Student: The target is the Dam-replacing protein HTH domain-containing protein from Verrucomicrobiota, with this sequence: MTHAEKIIISFLSKNPKAWFSKKEIARHAVRREEYEQNPRWADIPLRALVGRGIVEVDERGLYRLNPNAQIFE

The starting binder is a nanobody: QVQLVESGGGLVQSGDSLRLSCTASGRTFGSHFMGWYRQAPGKRRELVADIQQGGLISYADSVKGRFTISRDNTKDTVYLQMNSLKPEDTAVYYCNAFYYDDQDDYWGKGTQVTVSS

Co-folded model of the target and the binder:
Amino acid sequence: MTHAEKIIISFLSKNPKAWFSKKEIARHAVRREEYEQNPRWADIPLRALVGRGIVEVDERGLYRLNPNAQIFE
Amino acid sequence: QVQLVESGGGLVQSGDSLRLSCTASGRTFGSHFMGWYRQAPGKRRELVADIQQGGLISYADSVKGRFTISRDNTKDTVYLQMNSLKPEDTAVYYCNAFYYDDQDDYWGKGTQVTVSS
């Protein structure tokens, strides 16, 4: 996992049943000062996590940790 | 403040197994991710495997099926079982821990793994 991916996974893991927008993740997963320096920091890592099936996105564009995320062996 | 203590490296022959372990200390709560990275001479440090506190695991493609990562959350300890070792696995192996509260990565000093043919 990249650093940004670990932040997103850690944030979503604290609320595993809740759905968040990309903006809510970008704003609340890091400190306000970090968000303000790069408001779109979550765009690329969220796309990567969705592509790997670790995070799921619904038809509303909301994200959560995929409850069926696979443990690789 | 955070300290990572690694053990289990060594010199082995191709086809042998090794088991690495690493304990993180210095916090009253466990790390959210622990993992193993490696760096061979002349190469960048690369992810070998990491494991989330809740059990989500990732492996580098080059080690899938041969290496197994696990953790004991009660001891904040991570393990790497390395089977079917190849000369290409020769590297310094670094333990890593990530804590969500400061969103920082912490590193061990590394343990040498050398696989002779």

Where do they meet?

Tutor: All the structures and outcomes here are computed predictions, and none is a laboratory measurement. Numbering is sequential along each chain, with no antibody scheme.

The site centres on a target helix carrying H3, K6, I7, I9, S10 and K14. The binder's CDR1 and CDR3 loops lie against it, with CDR3 also reaching target A29 and V30. CDR2 meets the same helix, along with target M1 and the strand residue F72.

Student: Does the binder mutation N96W retain, exceed or fall short of the starting design's binding?

Tutor: It is predicted to fall short. N96, in CDR3, hydrogen-bonds to target K6. With tryptophan, no reliable binding arrangement emerges, so there are no new contacts to read. The large ring probably cannot replace a small amide that accepts a bond from lysine.

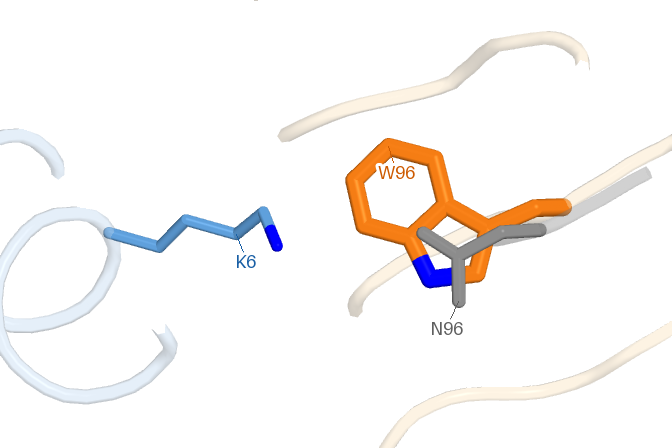
N96W is shown beside target K6, with the old side chain gray, the new one orange and the target's residues blue. Throughout, dashed lines are the polar contacts of just the one model drawn; only those that persist from model to model count as bonds in the text.

Student: What happens to affinity with N96E?

Tutor: Predicted affinity falls below that of the start. Glutamate might seem a natural partner for target K6, but again the binder cannot be placed with confidence. Both replacements are larger than asparagine, which suggests limited room. N96 stays.

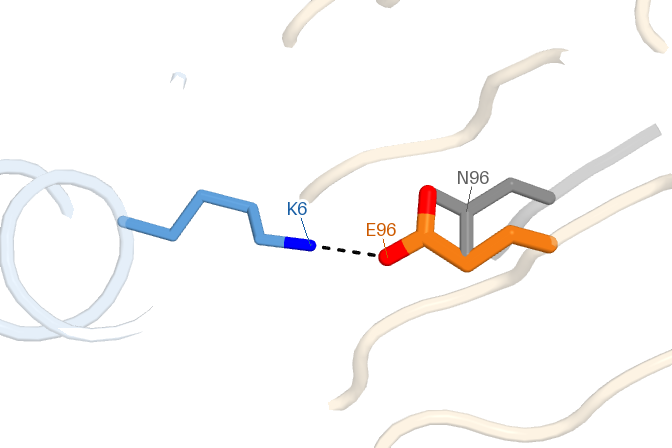
N96E is shown beside target K6.

Student: Is Q103N affinity-enhancing, affinity-reducing or neutral?

Tutor: Neutral, as modelled. This CDR3 residue keeps its hydrogen bonds to target H3 and the A29 backbone, and still rests against I7, but the shorter side chain no longer reaches V30. Binder Y100 loses its contacts with target F11 and A29, while binder H32 picks up target I9. The changes appear to matter little overall, and the start remains the best design so far.

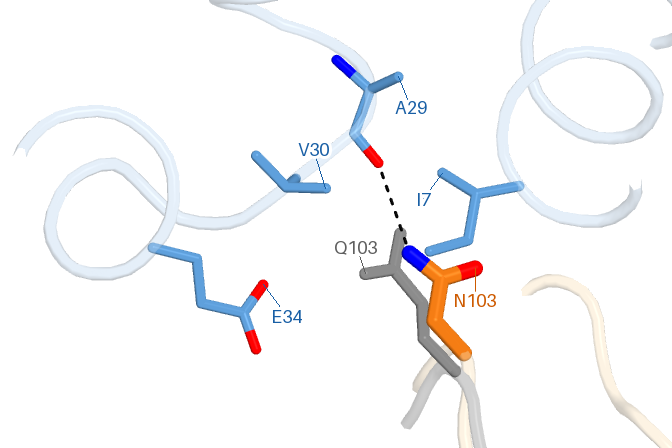
Q103N is shown with target I7, A29, V30 and E34.

Student: What is the predicted binding consequence of Y59F?

Tutor: None. The CDR2 tyrosine only grazes target E73, and phenylalanine, lacking the hydroxyl, settles against target F72. That nonpolar contact brings no clear advantage, so Y59 is kept.

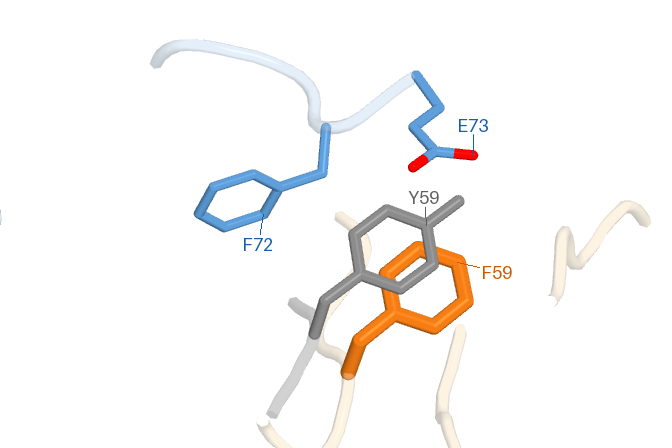
Y59F is shown with target F72 and E73.

Student: How would D105E change engagement with the target?

Tutor: It is predicted to strengthen engagement. Either acid at this CDR3 position hydrogen-bonds to target H3 and forms a salt bridge with K6. Elsewhere, binder Y100 loses its bond to the target A29 backbone, so the contacts do not explain the gain. Perhaps the extra methylene lets the charges meet with less strain. D105E is carried forward.

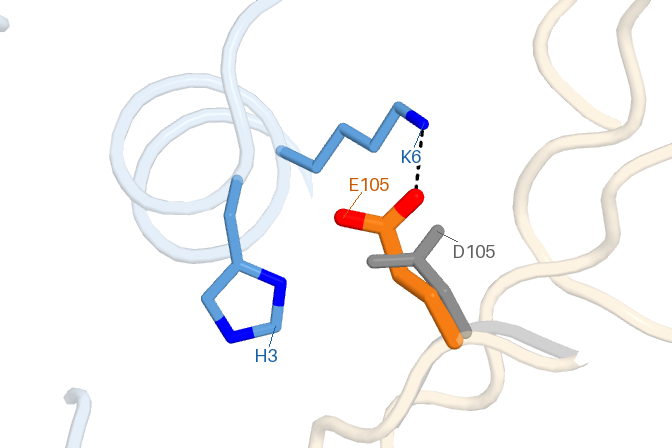
D105E is shown with target H3 and K6.

Student: Does adding S58V favour or disfavour binding?

Tutor: It favours predicted binding by a large margin. Serine, in CDR2, only brushes target M1 and R52, whereas valine nestles against M1 and F72. A branched, nonpolar side chain plausibly suits those two hydrophobic partners.

The surroundings adjust too. Binder Y37 gains a hydrogen bond to the target M1 backbone, binder D50 a salt bridge with target K6, and the binder G54 backbone a bond to target Q70. These gains seem to outweigh binder L56 leaving target M1 and I54, and binder E105 losing its bond to target H3. The best design so far is now S58V+D105E.

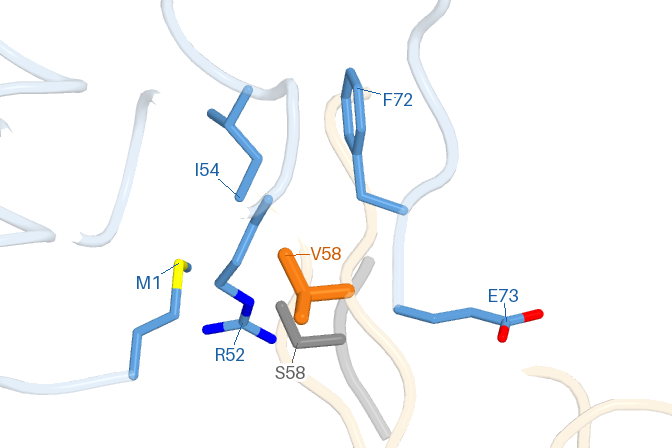
S58V is shown with target M1, R52, I54, F72 and E73.

Student: Does D50E retain, exceed or fall short of that design's binding?

Tutor: It falls short in the prediction. D50, in CDR2, lies against target M1, hydrogen-bonds to its backbone and pairs with the charge of K6. Glutamate keeps both polar interactions but loses the packing, and binder G54 loses its bond to target Q70. The longer acid seems to fit less well, so D50 stays.

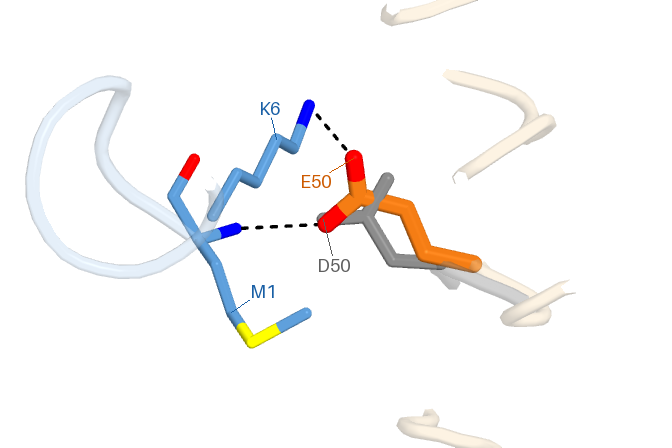
D50E is shown with target M1 and K6.

Student: What happens to affinity when H32D is introduced?

Tutor: Computed affinity rises. The CDR1 histidine rests against target S10, while aspartate instead forms a salt bridge with target K14. Pairing with that positive charge is probably worth more than touching a small serine. H32D+S58V+D105E becomes the best design so far.

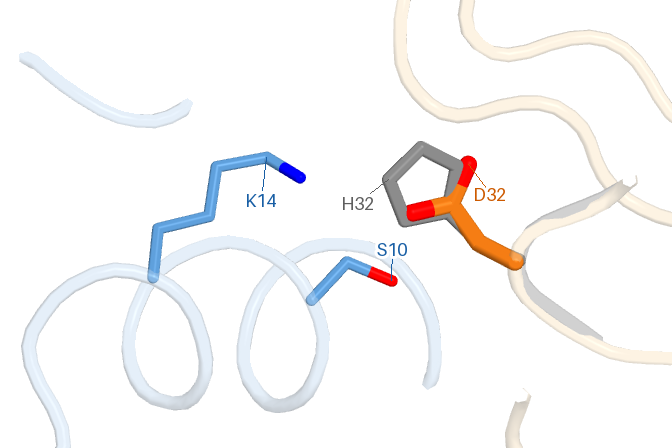
H32D is shown with target S10 and K14.

Student: How would you classify L56W?

Tutor: Strongly affinity-reducing, by prediction. In the best design so far, this CDR2 leucine sits against target F72, whereas tryptophan lies against target A69. Binder I57 loses its backbone hydrogen bonds with target Q70 and F72, and binder V58 also parts from F72. The bulky ring appears to disrupt the pairing of CDR2 with the target strand. L56 is kept.

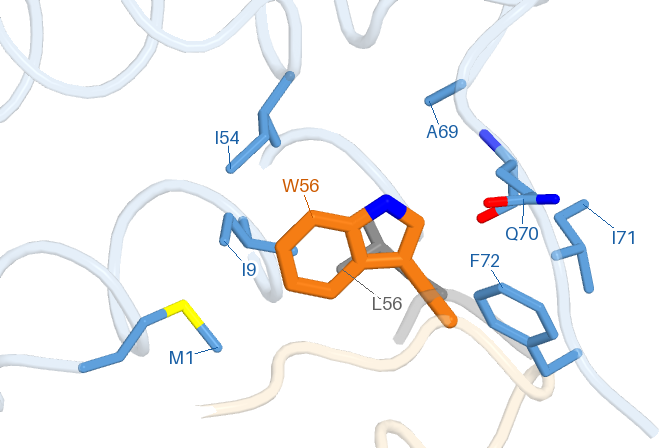
L56W is shown with target residues including A69, Q70, I71 and F72.

Student: Give me a verdict on the expected effect of Y100M on binding.

Tutor: None. The CDR3 tyrosine covers target I7, S10, F11 and K14, and in the best design so far it hydrogen-bonds to the A29 backbone. Methionine keeps only the S10 and K14 contacts, and binder Q103 leaves target V30. A new hydrogen bond from binder D32 to target S10 may partly compensate. With no gain, Y100 stays.

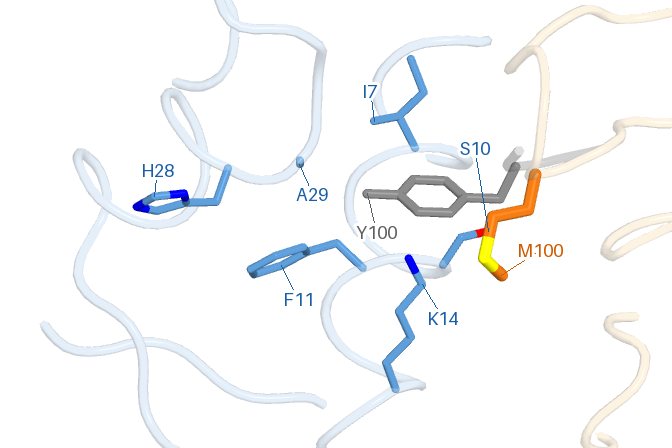
Y100M is shown with target I7, S10, F11, K14, H28 and A29.

Student: How would F33D change engagement?

Tutor: It greatly weakens modelled engagement. F33, in CDR1, presses against target M1, K6 and I9, and the aspartate variant yields no trustworthy pose. The ring probably covers nonpolar surface, including the lysine's hydrocarbon stem, which a short, charged side chain would do poorly. The mutation is dropped.

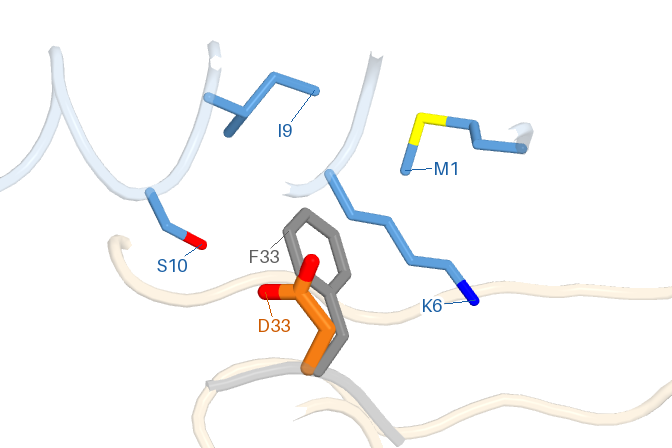
F33D is shown with the variant laid onto the earlier design's pose, beside target M1, K6, I9 and S10.

Student: Does D50W favour or disfavour binding?

Tutor: It is predicted to disfavour binding heavily. Tryptophan still touches target M1 but gives up aspartate's hydrogen bond to that residue and its salt bridge with target K6. Binder Y37 loses its bonds to both, and binder F33 comes away from M1. A new backbone bond between binder Y59 and target E73 apparently cannot make up for the broken polar network. D50 remains.

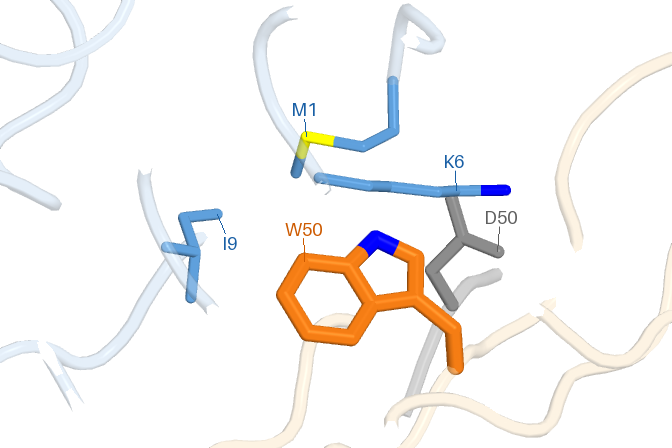
D50W is shown with target M1, K6 and I9.

Student: Does L56H retain, exceed or fall short of the binding of the best design so far?

Tutor: It is predicted to fall far short. Histidine keeps leucine's contact with target F72, adds L65 and hydrogen-bonds to the A69 backbone. Binder D32 gains contact with target S10, while binder E105 loses contact with target H3. These changes do not explain so large a drop, though partly burying a polar ring may be costly. Leucine stays.

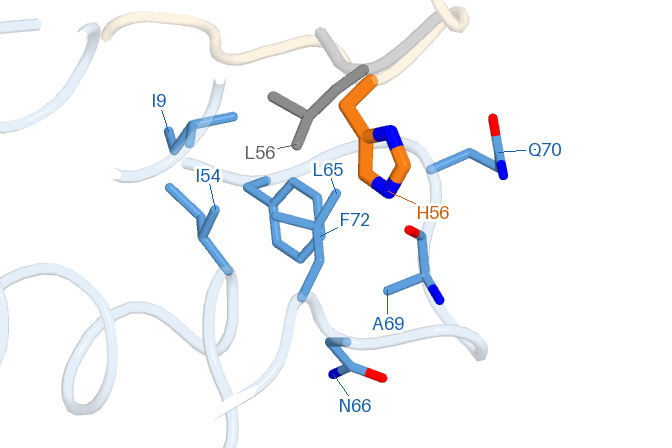
L56H is shown with target residues including L65, A69 and F72.

Student: What happens to affinity with D50Y?

Tutor: Expected affinity falls sharply. Tyrosine lies against target M1 and K6 and hydrogen-bonds to the lysine, but the salt bridge and the bond to the M1 backbone disappear. Binder F33, Y37 and V58 lose contacts with target M1, K6 and F72, respectively. Binder L56 reaches target I9 and binder E105 bonds to target H3, yet a large neutral ring seems a poor substitute for the compact acid. It is not kept.

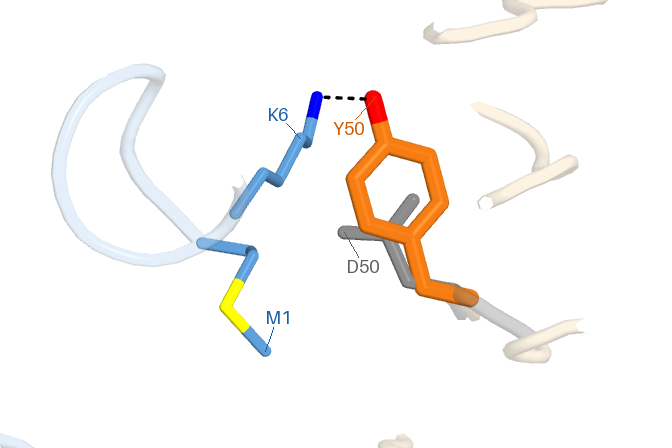
D50Y is shown with target M1 and K6.

Student: Is D50N affinity-enhancing, affinity-reducing or neutral?

Tutor: Strongly affinity-reducing, as computed. Asparagine loses aspartate's interactions with target M1 and K6 and only skims target R52. The binder shifts position, with its V58 leaving target F72 and its Y59 losing both contact with target I71 and a backbone bond to F72. Since the amide is nearly the same size as the acid, charge probably matters here as well as fit. D50 is retained.

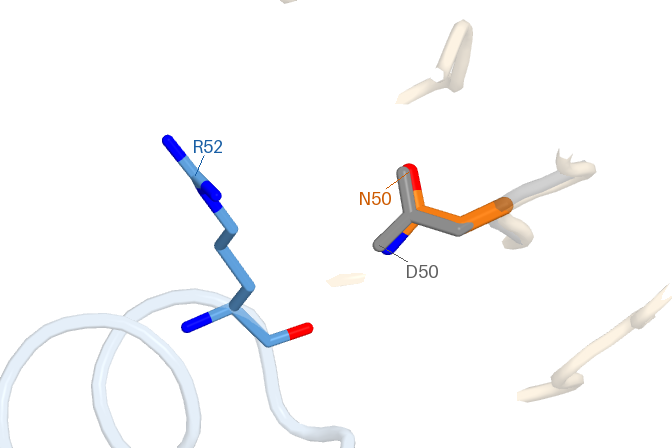
D50N is shown near target R52, with the old binder laid onto the new pose.

Student: What is the predicted binding consequence of Y100L?

Tutor: Decline. Where tyrosine spans target I7, S10, F11 and K14 and bonds to A29, leucine scarcely reaches S10. Binder I57 trades its backbone bond with target F72 for packing, while binder V58 and Y59 lose packing against target F72 and I71. New contacts from binder D32 and L56 to target S10 and I9 do not rescue it. Tyrosine and flexible methionine may reach the helix in a way that branched leucine cannot. Y100 stays.

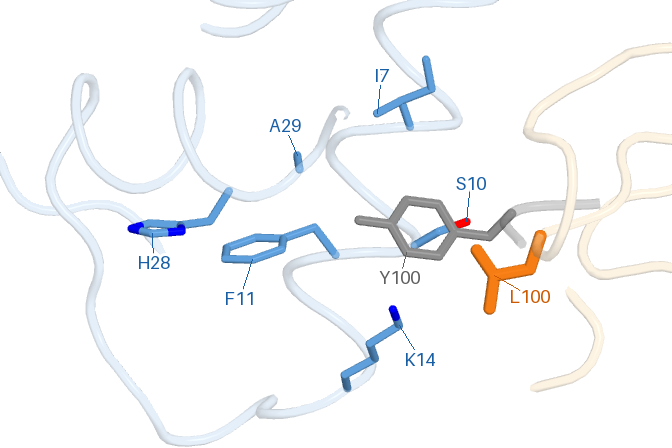
Y100L is shown with target I7, S10, F11, K14, H28 and A29.

Student: Which design is best overall?

Tutor: H32D+S58V+D105E, which has a confidently modelled interface and is predicted to bind far better than the start. Its sequence is: QVQLVESGGGLVQSGDSLRLSCTASGRTFGSDFMGWYRQAPGKRRELVADIQQGGLIVYADSVKGRFTISRDNTKDTVYLQMNSLKPEDTAVYYCNAFYYDDQDEYWGKGTQVTVSS

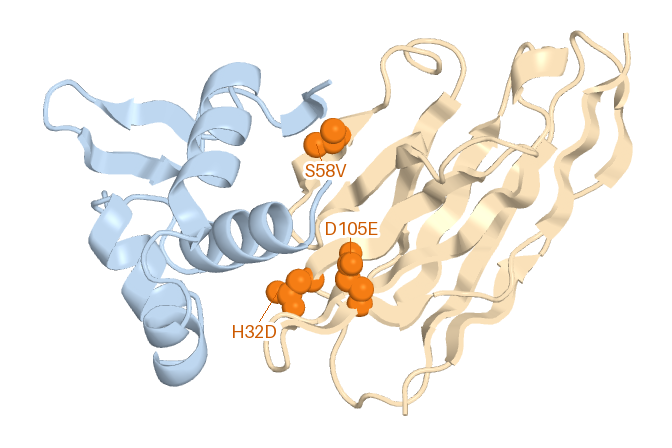
The final complex is shown with the target pale blue, the binder pale orange and the H32D, S58V and D105E side chains as orange spheres.

Student: What does this target want from a binder?

Tutor: The predictions favour well-placed acids facing its lysines. Binder D32 pairs with target K14, while binder D50 and E105 pair with target K6, supported by hydrogen bonds from binder Y37 and N96. Length matters, with aspartate preferred at 50 and glutamate at 105.

They also favour nonpolar side chains at binder F33, L56 and V58, which between them cover target M1, I9 and F72, alongside backbone pairing from binder I57 and Y59 to the target strand. The binder has some latitude, tolerating phenylalanine at 59, methionine at 100 and asparagine at 103.

The predictions argue against enlarging or neutralising binder D50, or placing aspartate at 33, tryptophan or histidine at 56, tryptophan or glutamate at 96, or leucine at 100. A nearby target lysine is not enough reason to add an acid, because the side chain must also suit the space around it.